Client: A tryptophan sits on a loop of GrlR, from Enterobacterales, beside several strands. How do mutations affect a nanobody facing that site?

Target: MKDGIYKMVFENNGQRNGQCDGVISIRKNHLNGGDNVFFYRGIINSEGVSLRVARINPGDTTVMNGIDNVELVLKLNESSFGANFEGHVWSRPDLTVRGSLTFLSDLL

Starting nanobody: QLQLVESGGGLVQAGGSLRLSCTASGSTYGMGWFRQGPGKEREFVAYISYIDGSPYYADSVKGRFTISRDNAKNTLYLQMNSLKSEDTAVYYCAATEGLLSTDFVWGKGTRVTVSS

Computed backbone of the complex, before any changes:
């Protein structure tokens, strides 16, 4: 992945009834960012992505109740100015996720 | 194929400590610990990320349990401190053979009993 600031969108899946738009920075295959509910941190290598997703405010029991701190394992499919991703929660493989990264800006 | 062998379970008094070990016979992608208490479904305990080695814990054990890995010995550890009766369970080592695999390879489990 090209270094930069990206819009990150988690799409709906059958196990989770939510869609989160967030911002993530990628620098040397390290991902850091968040949205209004979660913060993200992760790493990209040749095999895939490990992404930690954790609540900004612990104990918030809104629409994504029961999802407080999870590790996602993701496959990236790169495109012109972004990527699509798909994968699952490591500890709960039945909880699948999909989404996209859209390039917004270079890093400083 | 990949085999996981746990050890270190036993009987311990509340407030005590135990260290579990899990040795893998080959390469793994992700490794972690799960447990199944009496009359309960198997639940996640702790995970070490294959990509960056960072640990992640279930809220029920955070601050009391420490997961670690010795890559030279291909062995996963779970240090369990400040044990409570609700920690009584069969503890299972789990691993994936591919980063994106949805099927775990499971160990046979090791029993931990915490007496009050």
């Amino acid at each position: 992945m090209k270094d930069g600031i990206y819009k990150m969108v988690f799409e709906n899946n059958g196990q989770r009834n939510g869609q989160c738009d967030g911002v993530i920075s990628i620098r040397k295959n390290h991902l850091n960012g968040g949205d209004n509910v979660f913060f993200y941190r992760g790493i990209i290598n040749s095999e895939g992505v490990s992404l930690r997703v954790a609540r900004i405010n612990p104990g918030d029991t809104t629409v994504m109740n029961g999802i407080d701190n999870v590790e996602l394992v993701l496959k990236l499919n790169e495109s012109s100015f972004g990527a699509n991703f798909e994968g699952h929660v490591w500890s709960r493989p039945d909880l699948t996720v999909r989404g996209s990264l859209t390039f917004l800006s270079d890093l400083l | 194929q990949l085999q996981l062998v746990e050890s270190g379970g036993g009987l311990v008094q509340a407030g005590g400590s135990l260290r579990l070990s899990c040795t893998a016979s080959g390469s793994t992608y992700g490794m972690g610990w799960f447990r199944q208490g009496p009359g309960k479904e198997r639940e996640f305990v702790a995970y070490i990320s294959y990509i960056d080695g960072s640990p992640y814990y279930a809220d029920s054990v955070k601050g009391r349990f420490t997961i670690s890995r010795d890559n030279a010995k291909n062995t996963l550890y779970l240090q369990m401190n400040s044990l409570k009766s609700e920690d009584t369970a069969v503890y299972y080592c789990a691993a994936t053979e591919g980063l994106l695999s949805t099927d775990f390879v499971w160990g046979k489990g090791t029993r931990v009993t915490v007496s009050s």

Consultant: The structures and binding effects, however believable, are computed rather than measured. Numbering is sequential along each chain, without an antibody scheme, and mutated residues always belong to the binder.

Client: Gly32 grazes target Trp90, and Ile51 rests against target Ile43 and Ser50. Does Gly32 to Ser with Ile51 to Leu improve binding, or is it a liability?

Consultant: It's a predicted liability. No reliable pose emerges, and either mutation could be responsible.

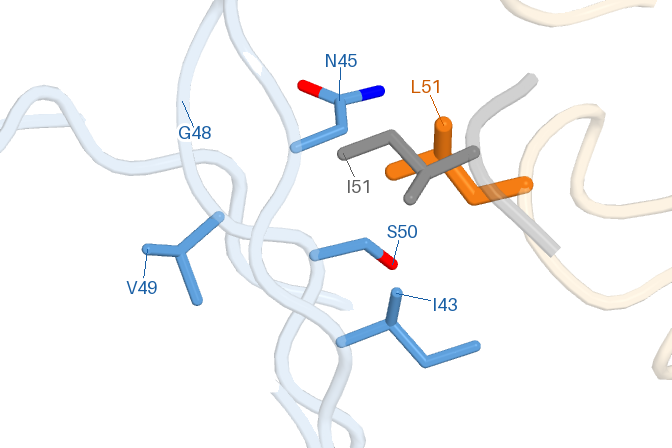
Ile51 to Leu near target Ile43 and Ser50, with the old side chain gray, the new one orange and target residues blue. Here and below, any dashes link polar atoms that lie close in one sampled model; the text follows the consensus of the predictions, so the two can differ.

Client: Gly30 also brushes target Trp90. What's the binding outcome of Gly30 to Met with Gly32 to Leu?

Consultant: A predicted reduction, without a dependable pose. The added bulk may crowd the tryptophan, though the two effects can't be separated.

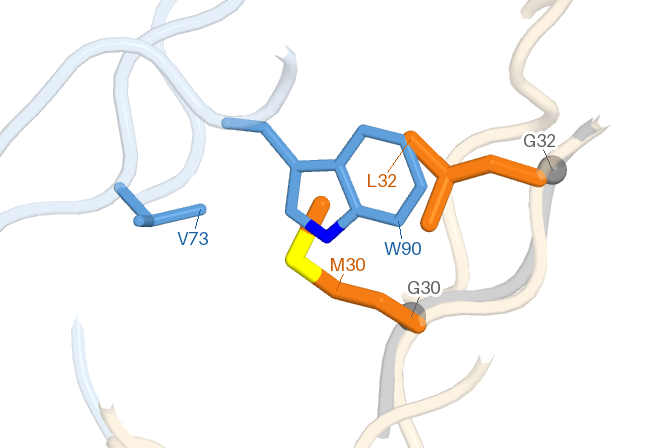
Gly30 to Met and Gly32 to Leu, overlaid on the earlier pose by target Val73 and Trp90.

Client: Ala94 just reaches target Trp90. Is the Ala94 to Val variant a stronger binder?

Consultant: No, it's predicted to bind about as well. Valine makes the same glancing contact, and binder Ser101 loses its backbone hydrogen bond to target His88. Alanine stays.

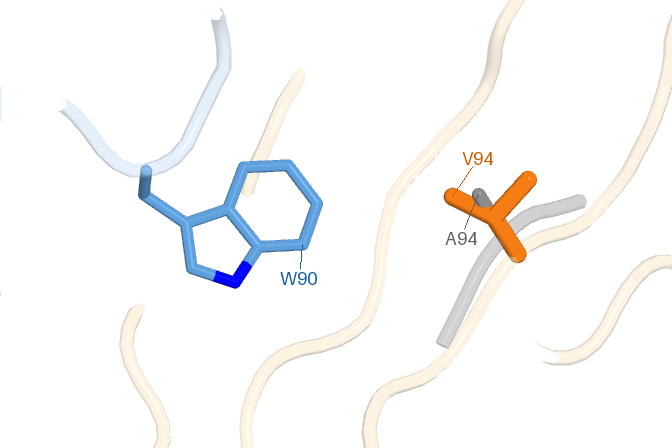
Ala94 to Val beside target Trp90.

Client: Back at the edge of target Trp90, does Gly30 to Val alone help or hurt?

Consultant: It hurts predicted binding. Valine lies against target Glu71 and Trp90, and binder Tyr47 and Tyr50 gain hydrogen bonds to that glutamate. However, binder Tyr56 and Ser101 lose theirs to target Asn69 and His88, which may outweigh the gains.

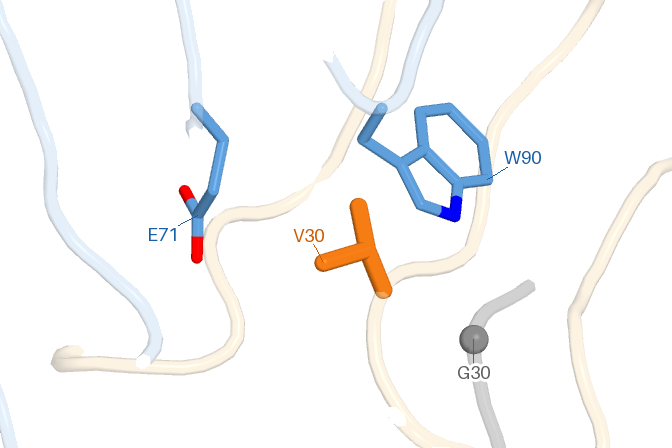
Gly30 to Val with target Glu71 and Trp90.

Client: Ile51 touches target Ile43 and Ser50, while Leu100 lies along target Val73, Leu74 and Lys75. What comes of Ile51 to Val with Leu100 to Glu?

Consultant: A predicted improvement, making this the running best. Val51 nestles against target Arg41, Gly42, Ser50, Leu51 and Arg52, while Glu100 skims target Glu47 and Lys75. Hydrogen bonds rearrange too, including a new one from binder Tyr47 to target Arg52. The smaller valine may seat more closely, but neither mutation earns sole credit.

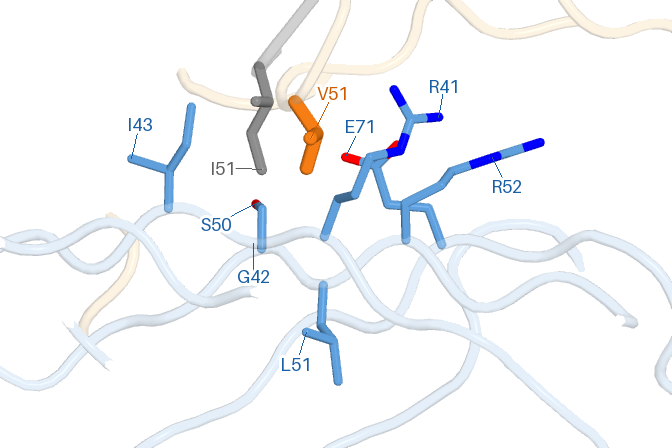
Ile51 to Val near target Arg41, Ser50 and Arg52, with the old binder overlaid on the new pose.

Client: Ser49 hydrogen-bonds to target Glu71. Does Ser49 to His improve binding, or is it a liability?

Consultant: It's a large predicted liability, with no convincing pose. A ring probably can't fit where the small hydroxyl meets the carboxylate.

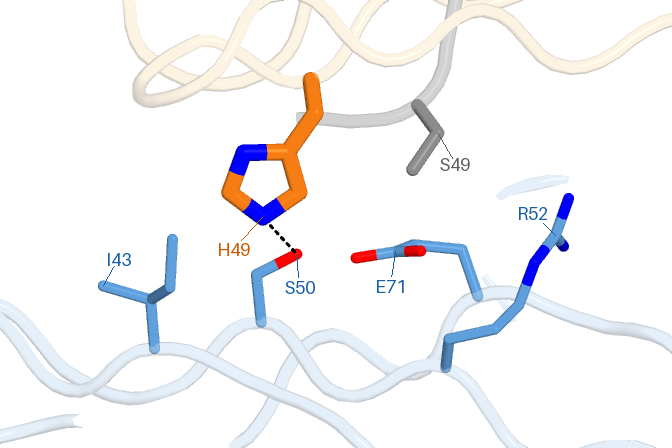
Ser49 to His near target Arg52 and Glu71.

Client: Val51 sits in the patch containing target Arg41 and Arg52. What's the outcome of Val51 to Arg?

Consultant: A steep reduction in predicted binding. The pose is uncertain, but a long, positive side chain plausibly suits neither the space nor the neighboring arginines.

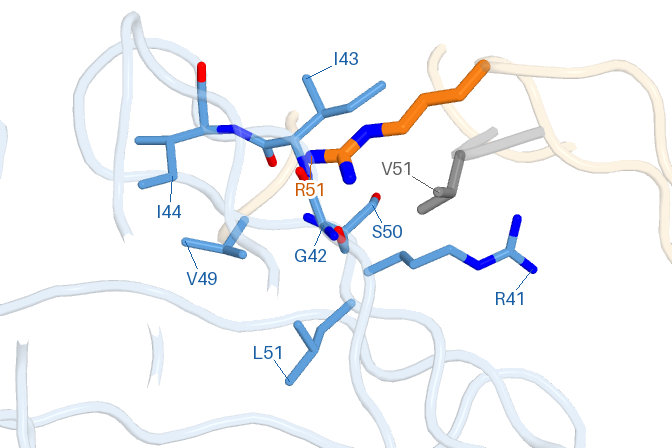
Val51 to Arg, overlaid on the earlier pose by target Arg41, Ile43 and Ser50.

Client: Asp52 forms a salt bridge with target Arg41, and Tyr56 leans on and hydrogen-bonds to target Arg52. Is the variant with Asp52 to His and Tyr56 to Ser stronger?

Consultant: No, it's predicted to be far weaker, and can't be placed reliably. Removing the acid and the tyrosine ring together probably deprives both arginines of partners.

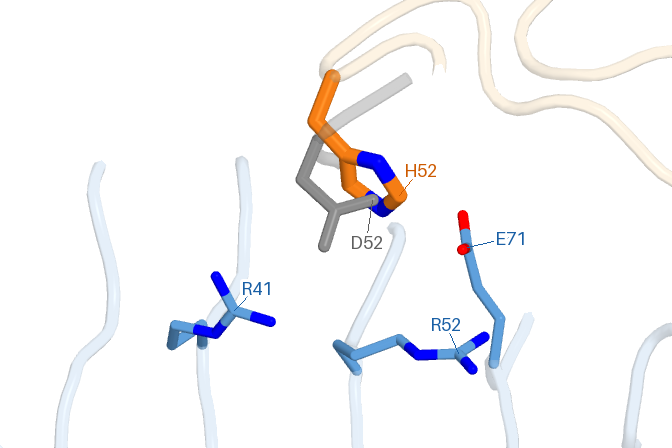
Asp52 to His, overlaid on the earlier pose by target Arg41 and Arg52.

Client: Ser49 and the backbone of Tyr50 hydrogen-bond to target Glu71, and Tyr50 also covers target Ile43 and Ser50. Do Ser49 to Thr and Tyr50 to Thr help or hurt?

Consultant: They hurt predicted binding badly, leaving no trustworthy pose. Crowding from the extra methyl at 49, loss of the ring at 50, or both could explain it.

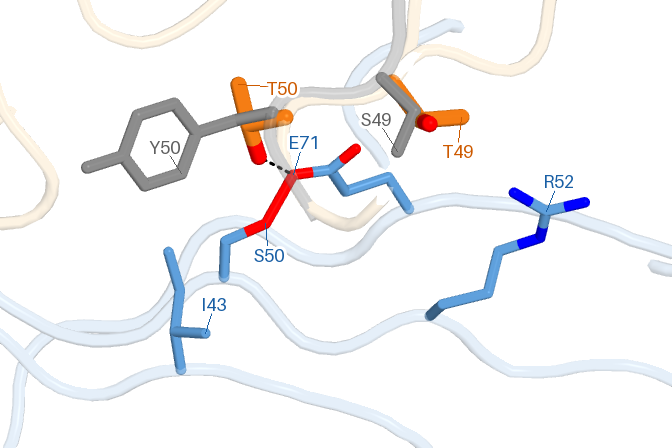
Ser49 to Thr and Tyr50 to Thr near target Ile43, Ser50 and Glu71.

Client: Ser49 holds target Glu71, and Leu99 contacts target Asn45 and Gly48. What follows from Ser49 to Lys with Leu99 to Thr?

Consultant: A large predicted reduction, with the pose unresolved. Lysine complements glutamate in charge but may be too long here, and losing the leucine could also matter.

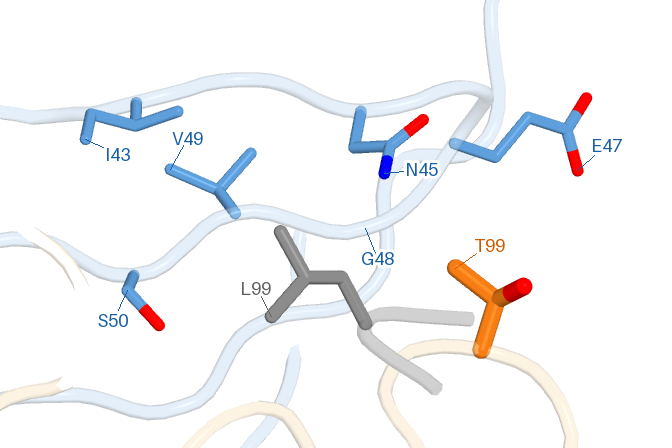
Leu99 to Thr, overlaid on the earlier pose by target Asn45 and Gly48.

Client: Tyr47 hydrogen-bonds to target Arg52 and presses against target Glu71 and Trp90, the ring Ala94 grazes. Do Tyr47 to Trp and Ala94 to Val make a stronger binder?

Consultant: No, a much weaker one is predicted, with no settled pose. Ala94 to Val is neutral in the starting design, so suspicion falls on the tryptophan, which is bulkier than tyrosine and lacks its hydroxyl.

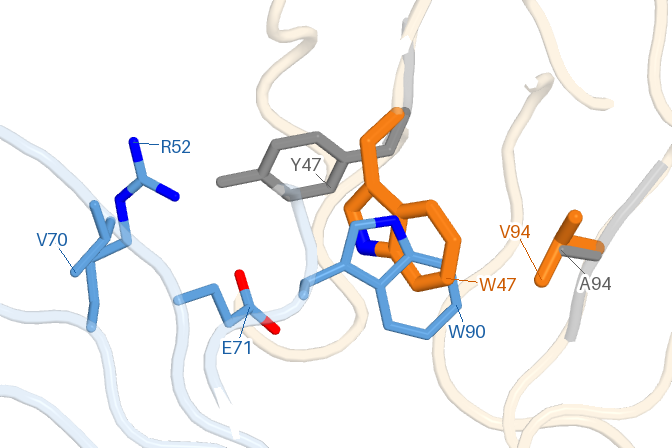
Tyr47 to Trp and Ala94 to Val, overlaid on the earlier pose by target Arg52, Glu71 and Trp90.

Client: With Val51 against target Arg41 and Arg52, and Ala94 skimming target Trp90, is Val51 to Glu plus Ala94 to Leu an improvement or a liability?

Consultant: A severe predicted liability, lacking a credible pose. Burying a carboxylate may cost more than the arginines repay, or leucine may crowd its surroundings.

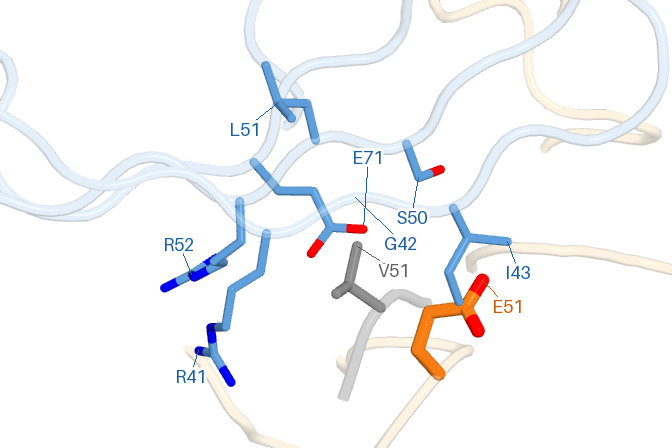
Val51 to Glu, overlaid on the earlier pose by target Arg41 and Arg52.

Client: What's the outcome of Ser49 to Asn, at the hydrogen bond to target Glu71?

Consultant: A sharp drop in predicted binding, with no dependable placement. Even this modest polar replacement fares poorly, suggesting that the bond needs serine's short reach.

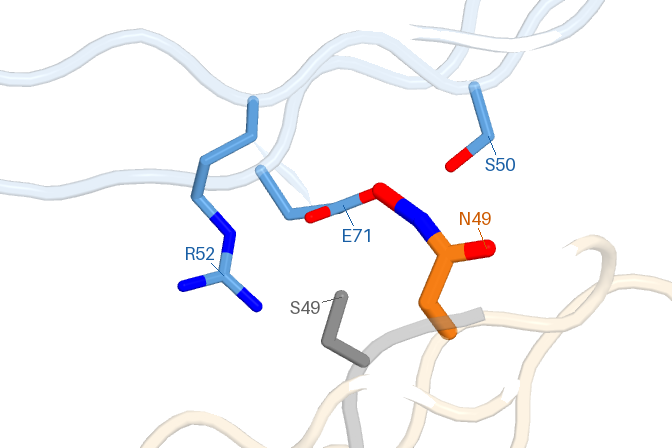
Ser49 to Asn near target Ser50, Arg52 and Glu71.

Client: Met31 scarcely meets target Trp90, while Phe104 rests on target His88, Trp90 and Pro93. Is the variant with Met31 to Gly and Phe104 to Tyr stronger?

Consultant: Yes, it's predicted to be stronger and becomes the running best. Tyr104 keeps those contacts and adds hydrogen bonds to target His88 and the backbone of Trp90. Gly31 stays peripheral, and binder Tyr29 loses a hydrogen bond to target Asn45. The new hydroxyl is a plausible cause, though glycine may contribute.

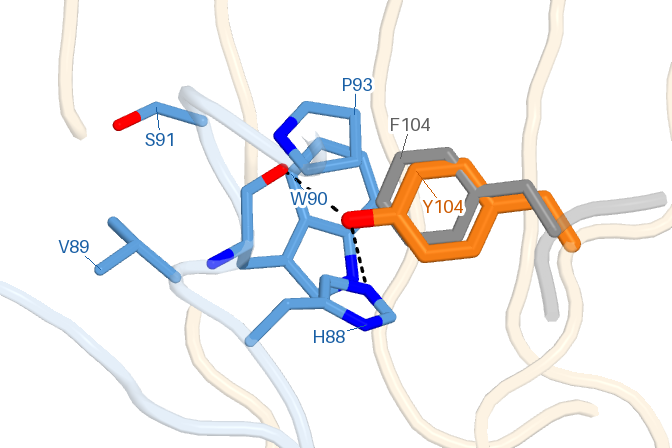
Phe104 to Tyr with target His88, Trp90 and Pro93.

Client: Gly30 now has no lasting contact with the target. Does Gly30 to Arg improve binding, or is it a liability?

Consultant: It improves predicted binding and is carried forward. Arg30 hydrogen-bonds to target Ser50 and the backbone of Val49, lies against target Val73, and makes a backbone hydrogen bond with target Trp90. Binder Tyr47 also gains a hydrogen bond to target Glu71. Arginine's long, polar side chain probably makes bonds that valine and methionine can't, although those mutations sit in the starting design.

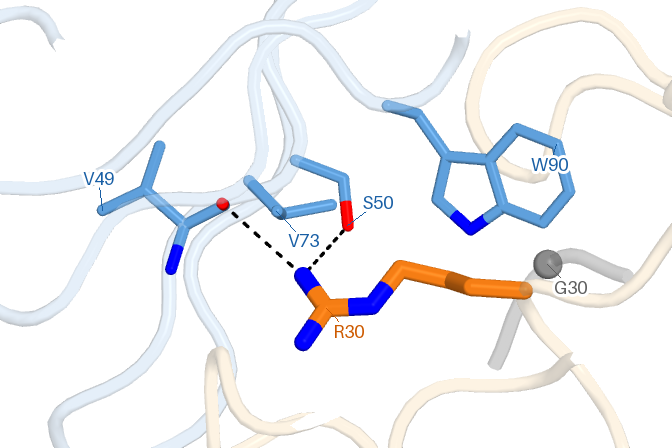
Gly30 to Arg with target Val49, Ser50, Val73 and Trp90.

Client: Tyr50 covers target Ile43 and Ser50, and Tyr104 engages target His88, Trp90 and Pro93. What's the outcome of Tyr50 to Val with Tyr104 to Gly?

Consultant: A predicted reduction. Val50 keeps the backbone bond to target Glu71 and touches target Ser50, but loses Ile43. Gly104 makes no persistent contact. Binder Ala94 and Thr96 settle against target Trp90, apparently too little to replace two rings.

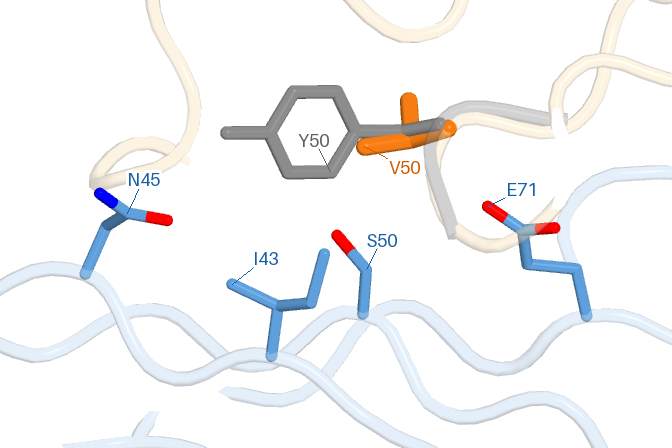
Tyr50 to Val near target Ile43, Ser50 and Glu71.

Client: Glu100 now rests against target Ser46. Is the Glu100 to Leu variant a stronger binder?

Consultant: No, it's predicted to be far weaker. Leucine touches target Ser46 and Glu47, so the contacts don't explain the drop. The result does suggest that glutamate contributes to the earlier gain alongside Val51.

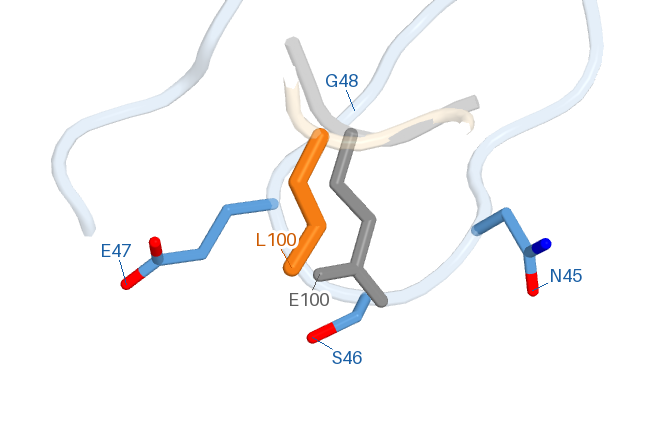
Glu100 to Leu beside target Ser46 and Glu47.

Client: Which design is best overall?

Consultant: The one combining Gly30 to Arg, Met31 to Gly, Ile51 to Val, Leu100 to Glu and Phe104 to Tyr. Its interface is confidently modelled, and it's predicted to bind far better than the start.

Final nanobody: QLQLVESGGGLVQAGGSLRLSCTASGSTYRGGWFRQGPGKEREFVAYISYVDGSPYYADSVKGRFTISRDNAKNTLYLQMNSLKSEDTAVYYCAATEGLESTDYVWGKGTRVTVSS

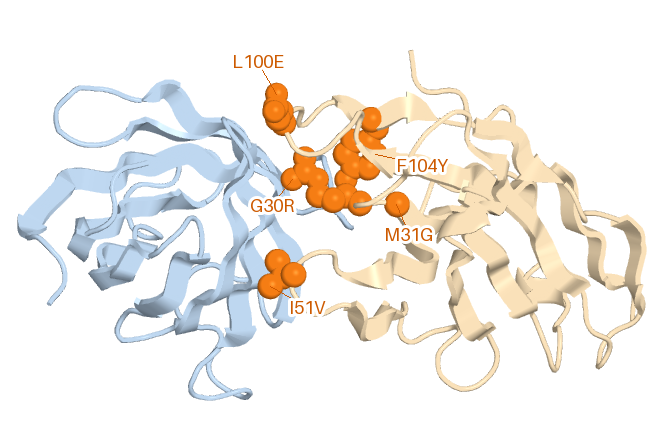
The final complex, with the target pale blue, the binder pale orange and side chains that differ from the start as orange spheres.

Client: So what does this target want from a binder?

Consultant: The predictions favor aromatic rings around the target's Trp90 loop, supplied by binder Phe34, Phe44, Tyr47 and Tyr104, the last adding hydrogen bonds there. Along the strands, they favor a long hydrogen-bond donor at binder position 30, a small serine at 49 for target Glu71, tyrosine at 50 and compact valine at 51. Binder Asp52 and Tyr56 partner target Arg41 and Arg52, and glutamate is strongly preferred to leucine at binder position 100.

On the binder, they argue against enlarging Ser49, putting long charged residues at 51 or placing valine at 30. With less certainty, because the mutations come in pairs, they also discourage enlarging Gly32 or Tyr47, replacing Asp52, and stripping the rings from Tyr50, Tyr56 or Tyr104.